# A nanobody on the C-terminal helix and tail of a head-tail connector protein

The starting design was a nanobody that sat across a hydrophobic helix and the adjoining C-terminal tail of a head-tail connector protein from Beijerinckiaceae. All structures and binding effects described here were computed, not measured.

Target: MTDYIDLADLKAHLNIIGNDDDELLNSKISAASEWIDTWILPLDPLLPVPNPLREAVRKLAADFYEHRESSNNEATIETQFDVFILLLPYREFEF

Starting design: QVQLQESGGGLVQAGGSLRLSCAKSGRNFRILAMGWFRQAPGKEREFVAAINWVGGITNYADSVKGRFTILRDKGMNTAYLQMNSLEPEDTAVYYCAAELFDLRTGGPESFWGQGTQVTVSS

Predicted complex (target, then binder):
Amino acid sequence: MTDYIDLADLKAHLNIIGNDDDELLNSKISAASEWIDTWILPLDPLLPVPNPLREAVRKLAADFYEHRESSNNEATIETQFDVFILLLPYREFEF
Amino acid sequence: QVQLQESGGGLVQAGGSLRLSCAKSGRNFRILAMGWFRQAPGKEREFVAAINWVGGITNYADSVKGRFTILRDKGMNTAYLQMNSLEPEDTAVYYCAAELFDLRTGGPESFWGQGTQVTVSS
Repeated sequence: MTDYIDLADLKAHLNIIGNDDDELLNSKISAASEWIDTWILPLDPLLPVPNPLREAVRKLAADFYEHRESSNNEATIETQFDVFILLLPYREFEF
Repeated sequence: QVQLQESGGGLVQAGGSLRLSCAKSGRNFRILAMGWFRQAPGKEREFVAAINWVGGITNYADSVKGRFTILRDKGMNTAYLQMNSLEPEDTAVYYCAAELFDLRTGGPESFWGQGTQVTVSS
């Protein structure tokens, strides 16, 4: 499994300076990356992760982190839809 | 509940044009992609055209490239298939298909229209 962004990327996105939540943040990156992997075609492991997929992980992981107390560590449906839109170029149409 | 409301089929002379429409209804779904498939008697259903809803990226079967155009009107939740230079081999039942995002479950689902007959006479 490939992490699509690193911890520093997510911390910068969330404007987090300290290290107290590093393990939690990493777990959210992994969860977001795994969720995204269920919806896209396999990526070429020899190529860099495309920027739209990095943004998708960033958005989803941030939502997991910010809403963990109010929503049982699940992203909002609106965030999931916005993320899914970023995935569309990496899917075949499934009719 | 979701419906794909199809219209625009019929009988047309070879060389003529038709425009098919497919309108999505239902509040709990957002469109991810729409497209058309067609099935002639005794043949397997084949892909015709599809459009990515947000980016507008289109794909066409080789047999229709240059003659058919898929368009969407995001405000009306409607896709259109403009069919020009029609040939007798285009005669088929055309099925609208959609991939919709279910806002209640958080995932995609596929839906199909009932089909509309297109008949091209020589």

Numbering is sequential along each chain, with no antibody scheme. The binder's CDR1 and CDR3 covered the target helix around Phe81 and Phe84, while CDR2 met the target's Ile85, Leu88 and Phe93. The target's terminal Phe95 rested among binder residues including Ala33, Ala50, Ala97 and the framework's Phe37 and Trp112.

## The helix face and the start of the tail

The first mutant, R30V+P108V, changed an arginine lying against the target's Phe81 and a proline resting on its Trp39 and Phe84. It was inferior by the score to the start, which remained the working design. No reliable pose emerged, and the two replacements could not be judged separately.

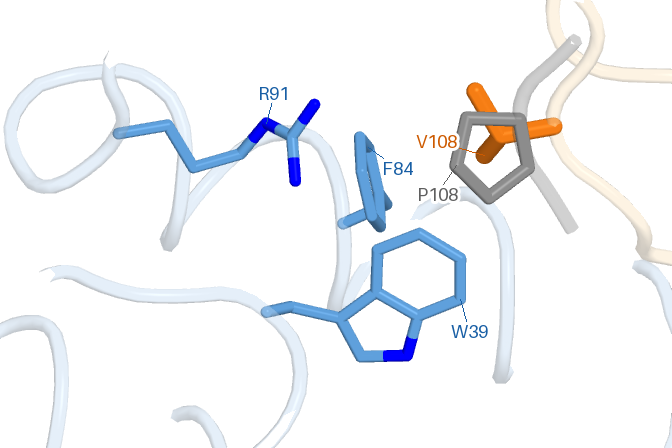
P108V near the target's Trp39, Phe84 and Arg91, with the old side chain gray, the new one orange and target residues blue. Here and below, any dashes link polar atoms that lie close in one sampled model; the text follows the consensus of the predictions, so the two can differ.

L32V+E99D shortened both the leucine on the target's Phe81 and Phe84 and the glutamate salt-bridged to its Arg91. By the score, this mutant was inferior. Its placement was uncertain, but either side chain may have fallen short of its partners.

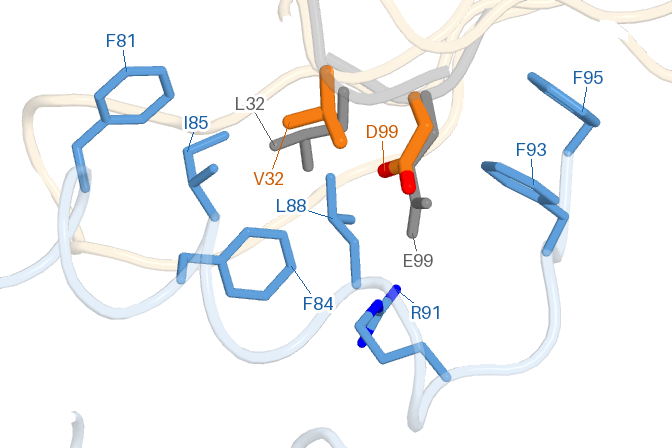
L32V+E99D beside the target's Phe81, Phe84 and Arg91.

A98R put a long, charged side chain in CDR3 where alanine only grazed the target's Phe95. The result was inferior, with no dependable pose. A charge may be poorly accommodated so near this nonpolar patch.

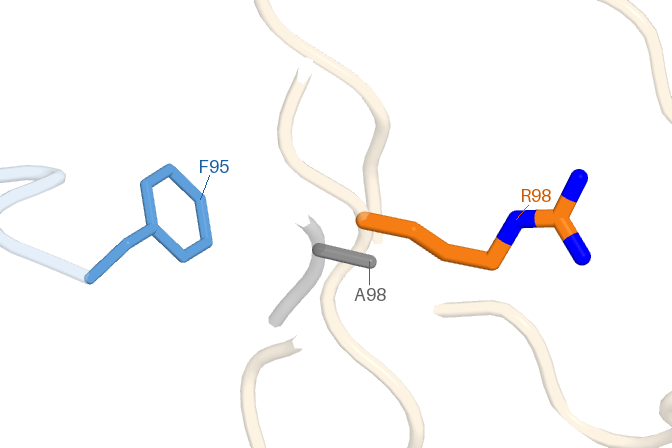
A98R next to the target's Phe95.

The binder's Phe101, in CDR3, lay against the target's Gln80, Phe81 and Phe84, and F101I exchanged its ring for a branched chain. The mutant proved inferior and could not be placed with confidence. A flat ring probably fits the two target phenylalanines better.

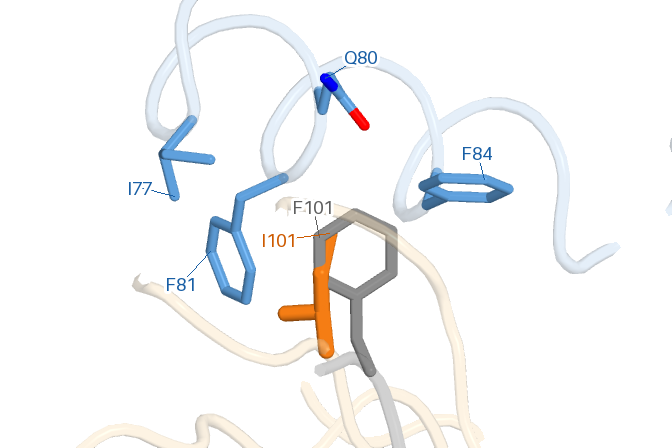
F101I facing the target's Gln80, Phe81 and Phe84.

L32F+G35A+E99R enlarged the leucine on the target's Phe81 and Phe84, added a methyl to a glycine just brushing its Phe95, and reversed the charge paired with its Arg91. This combination was inferior by the score and gave no trustworthy pose. Repulsion between the arginines is plausible, though it was not isolated.

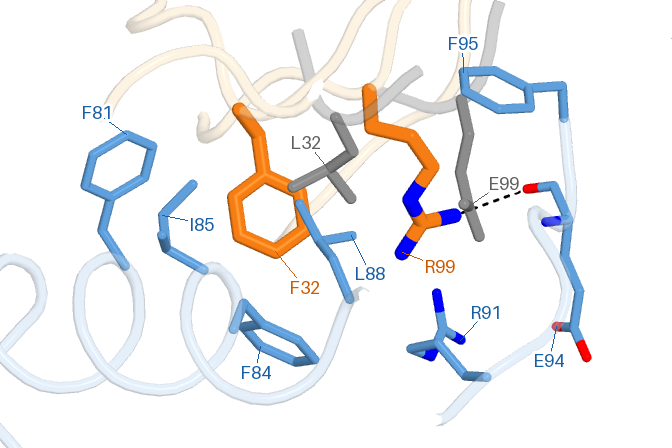
L32F and E99R with the target's Phe81, Phe84 and Arg91.

## CDR3 and its neighbours, between tail and helix

The binder's Ser110 hydrogen-bonded to the backbone of the target's Glu94 and touched its Phe95. With S110P, the mutant came out about level with the working design and was not kept. Proline held the ring contact without the hydrogen bond.

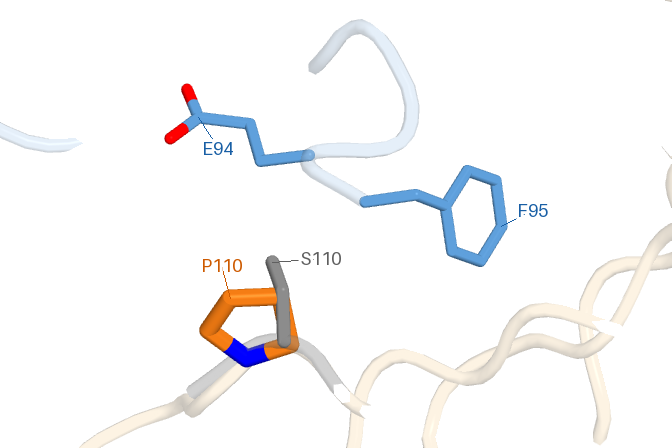
S110P beside the target's Glu94 and Phe95.

S110A simply removed the hydroxyl from that serine. The score was essentially unchanged, and serine stayed. Alanine also touched the target's Phe95 without the bond, suggesting that the bond contributed little.

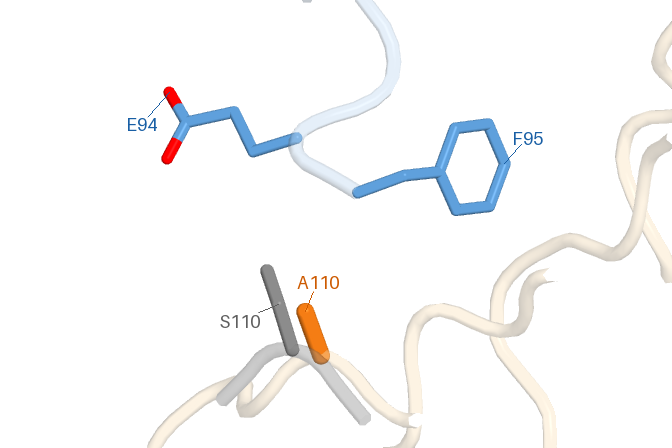
S110A beside the target's Glu94 and Phe95.

F101K+P108V replaced the ring on the target's Gln80, Phe81 and Phe84 along with the proline on its Trp39 and Phe84. The pair was inferior, and its pose unresolved. Burying lysine against aromatic rings could be costly, as could loosening the loop by removing proline.

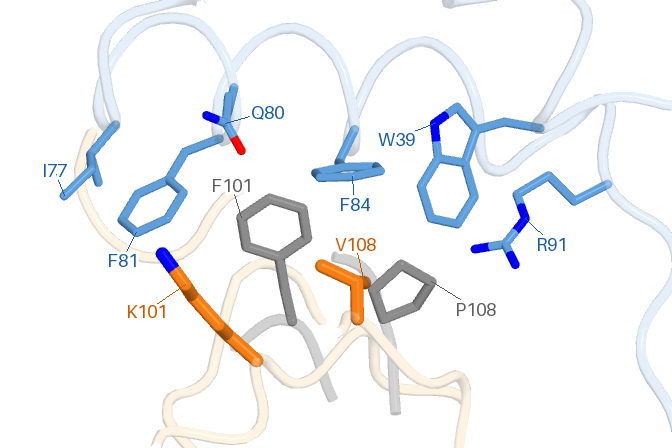
F101K+P108V near the target's Trp39, Phe81 and Phe84.

In L32G+F101W, two binder residues that shared the target's Phe81 and Phe84 changed in opposite directions, one losing its side chain and the other growing. The score marked the mutant as inferior. With no credible pose, I can only infer that the larger ring did not make up for the missing leucine.

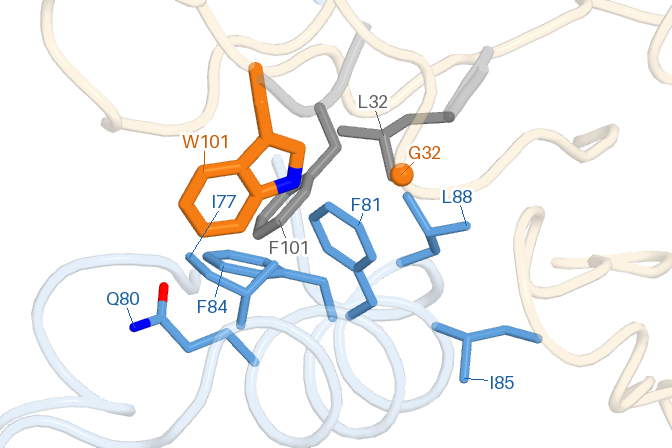
L32G+F101W around the target's Phe81 and Phe84.

F101L kept a hydrophobic residue opposite the target's Gln80, Phe81 and Phe84 but removed its aromaticity. It was inferior to the working design and had no reliable placement. Like isoleucine, leucine suggested that hydrophobicity alone was not enough here.

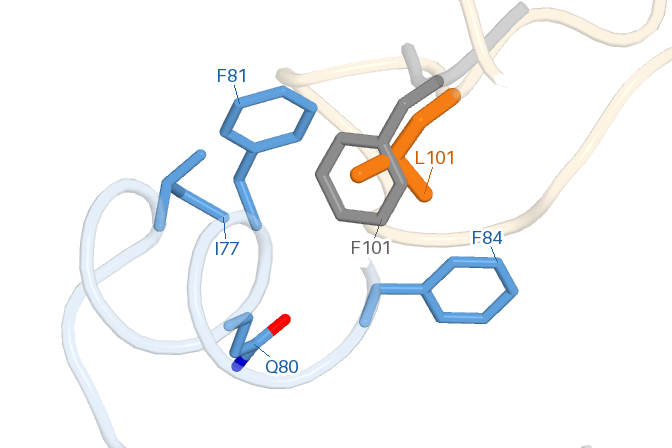
F101L laid onto the earlier design's pose, near the target's Gln80, Phe81 and Phe84.

A50Y+V54L+S110W enlarged an alanine on the target's Phe93 and Phe95, a valine on its Ile85, and the serine beside its Glu94 and Phe95. An inferior mutant resulted, with no convincing pose. The new aromatic rings may have crowded the space the tail needed.

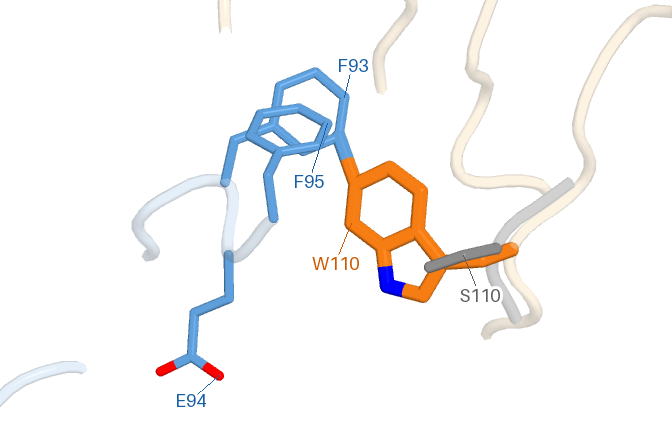
S110W near the target's Phe93, Glu94 and Phe95.

A98W introduced a large ring where alanine scarcely reached the target's Phe95. It was comparable by the score and was not adopted. Tryptophan likewise only skimmed that residue, while the binder's Glu99 gained contact with it and the binder's Leu103 left the target's Ile77. Bulk alone therefore seemed an unlikely explanation for the arginine result.

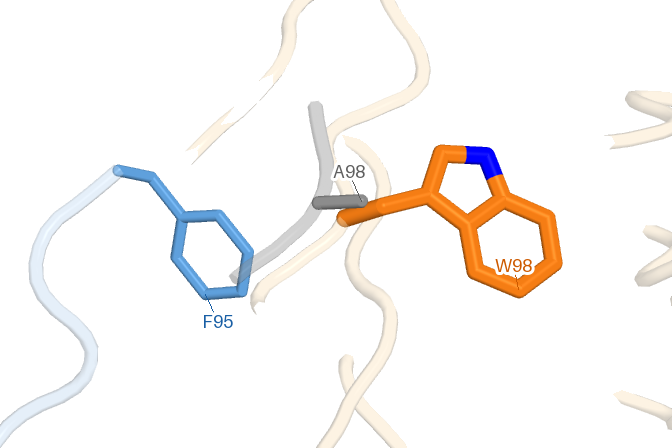
A98W next to the target's Phe95.

A98M+P108A+S110I changed that same alanine, the proline on the target's Trp39 and Phe84, and the serine bonded to its Glu94. This mutant was inferior and could not be positioned reliably. Every mutant lacking the binder's Pro108 had fared poorly, but always alongside other replacements.

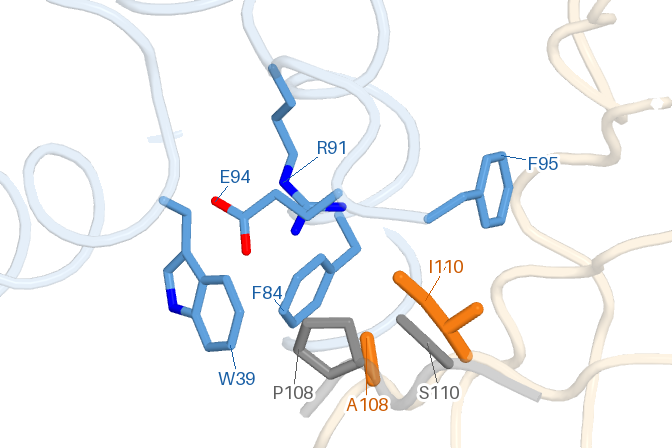
P108A and S110I with the target's Trp39, Phe84, Glu94 and Phe95.

## CDR2 along the tail

The binder's Asn52 lay against the target's Leu88 and Phe93, and N52R lengthened it and added a charge. The mutant was far superior by the score and became the working design. Arginine kept both contacts and hydrogen-bonded to the backbone of the target's Leu88 and Arg91, while the binder's Asn59 came against the target's Phe93. The new bonds, the fuller cover of that ring, or both may have steadied the tail.

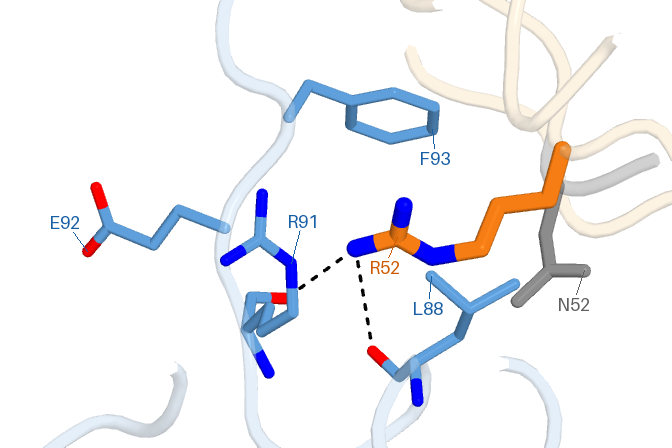
N52R among the target's Leu88, Arg91 and Phe93.

I51R+R52T+N59L replaced the new arginine, an isoleucine that hardly met the target's Phe93, and the asparagine now resting on that ring. It was superior to the working design, and all three replacements were carried forward. Thr52 kept the target's Leu88 and Phe93 without the backbone bonds, Leu59 lay on Phe93, and Arg51 remained marginal. The binder's Ile57 also gained the target's Pro89. Better nonpolar cover may have outweighed the lost bonds, though no single replacement can take the credit.

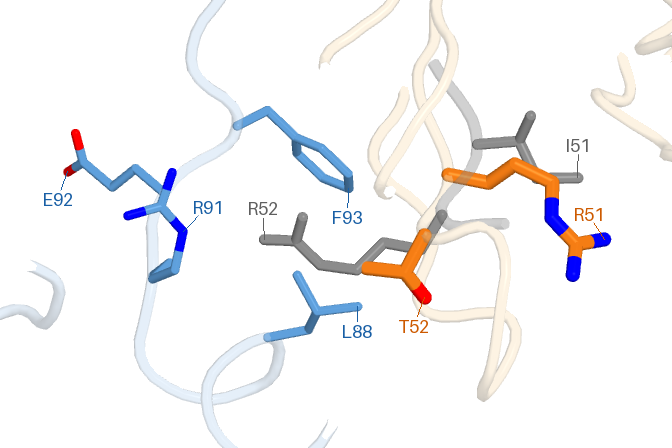
I51R and R52T near the target's Leu88, Arg91 and Phe93.

## Around the target's phenylalanines

G35L placed a substantial side chain where glycine had been at the edge of the target's Phe95. By the score it was inferior, so glycine stayed. Leucine reached the target's Phe93 and Phe95, and the binder's Leu32 gained the target's Ile85, but the binder's Ala50 lost both rings and its Ala33 lost Phe95. Leucine apparently displaced the tail from its seat.

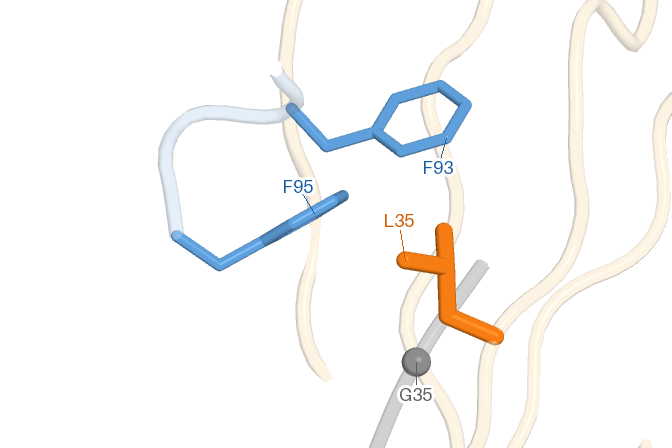
G35L with the target's Phe93 and Phe95.

L32F+A98I+L103F enlarged the leucine then touching the target's Phe81, Phe84 and Leu88, the alanine near its Phe95, and the leucine on its Ile77. This mutant was far inferior, with no dependable pose. Crowding against the helix is possible, but there were no contacts to confirm it.

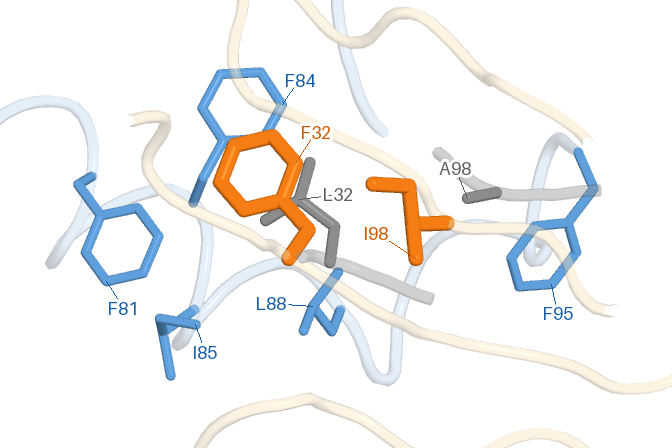
L32F and A98I near the target's Phe81, Phe84, Leu88 and Phe95.

A33T+L103M changed a CDR1 alanine against the target's Phe93 and Phe95 and the CDR3 leucine on its Ile77. The pair was superior by the score and entered the working design. Met103 spanned the target's Ile77, Glu78 and Phe81, whereas Thr33 kept only Phe93, and the binder's Ser110 lost its backbone hydrogen bond. Flexible methionine may follow the helix more closely, but neither replacement was tested alone.

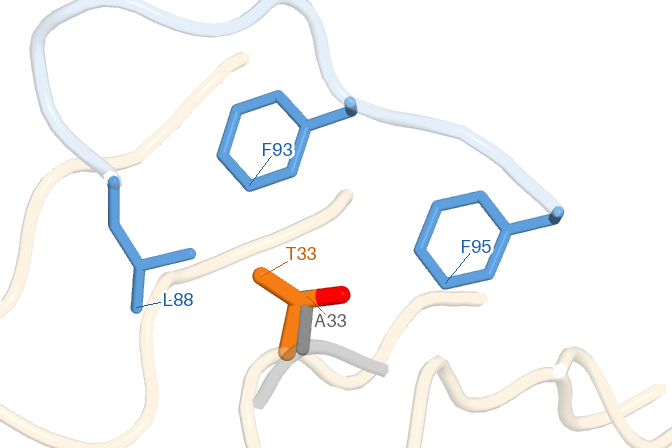
A33T beside the target's Leu88, Phe93 and Phe95.

F101L was then made in this background, again removing the ring from the target's Gln80, Phe81 and Phe84. It was inferior, and phenylalanine was retained. Leucine touched the same three residues, but the binder's Leu32 lost the target's Leu88, hinting that the ring also supported neighbouring packing.

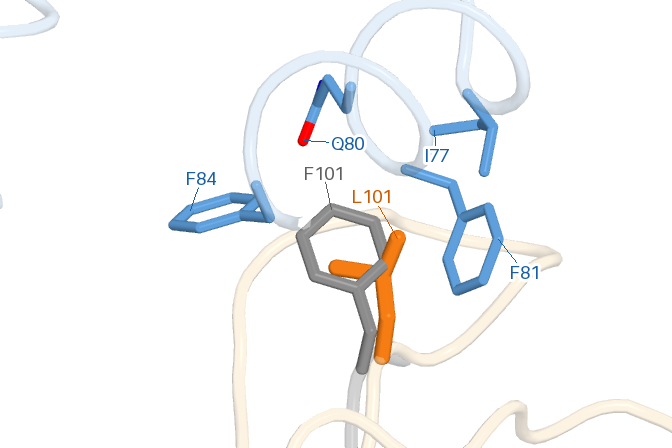
F101L facing the target's Gln80, Phe81 and Phe84.

## The whole interface

The best design carried A33T+I51R+N52T+N59L+L103M. It was far superior to the start by the score, and its interface was predicted with confidence.

Final design: QVQLQESGGGLVQAGGSLRLSCAKSGRNFRILTMGWFRQAPGKEREFVAARTWVGGITLYADSVKGRFTILRDKGMNTAYLQMNSLEPEDTAVYYCAAELFDMRTGGPESFWGQGTQVTVSS

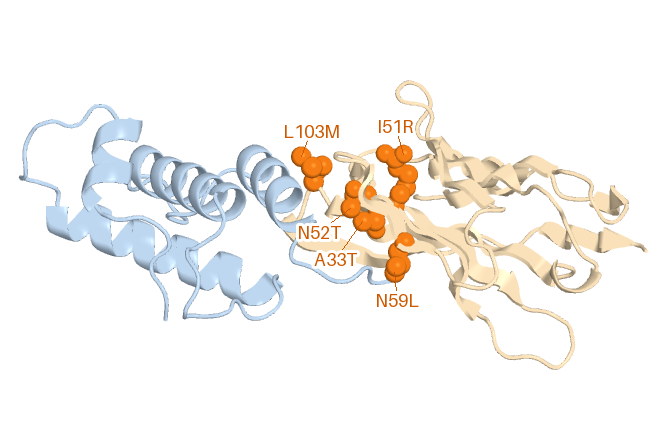
The final complex, with the target pale blue, the binder pale orange and side chains that differ from the start as orange spheres.

The predictions favored a closely fitted, mostly nonpolar surface. Over the target's Phe81 and Phe84, that meant leucine at binder position 32 and, most clearly, phenylalanine at 101, flanked by Pro108 and Met103. Around the target's Leu88, Pro89 and Phe93, they favored either a backbone-bonding Arg52 on the binder or, better, Thr52 and Leu59 introduced together with Arg51, with Ile57 alongside. The target's Phe95 appeared to need room, supplied by the binder's small Gly35, Ala50 and Ala97 beside Phe37 and Trp112.

The final model also paired the binder's Glu99 with the target's Arg91, despite the nearby like charge of the target's Glu94, and the binder's Arg30 with the target's Glu78. Neither salt bridge was tested in isolation, while the hydrogen bond from the binder's Ser110 seemed dispensable. The predictions argued against leucine or isoleucine at binder position 101, arginine at 98 and leucine at 35. Less certainly, since the evidence came from combined replacements, they disfavored resizing Leu32, altering Glu99 or Pro108, and crowding the tail with large rings at 50 and 110.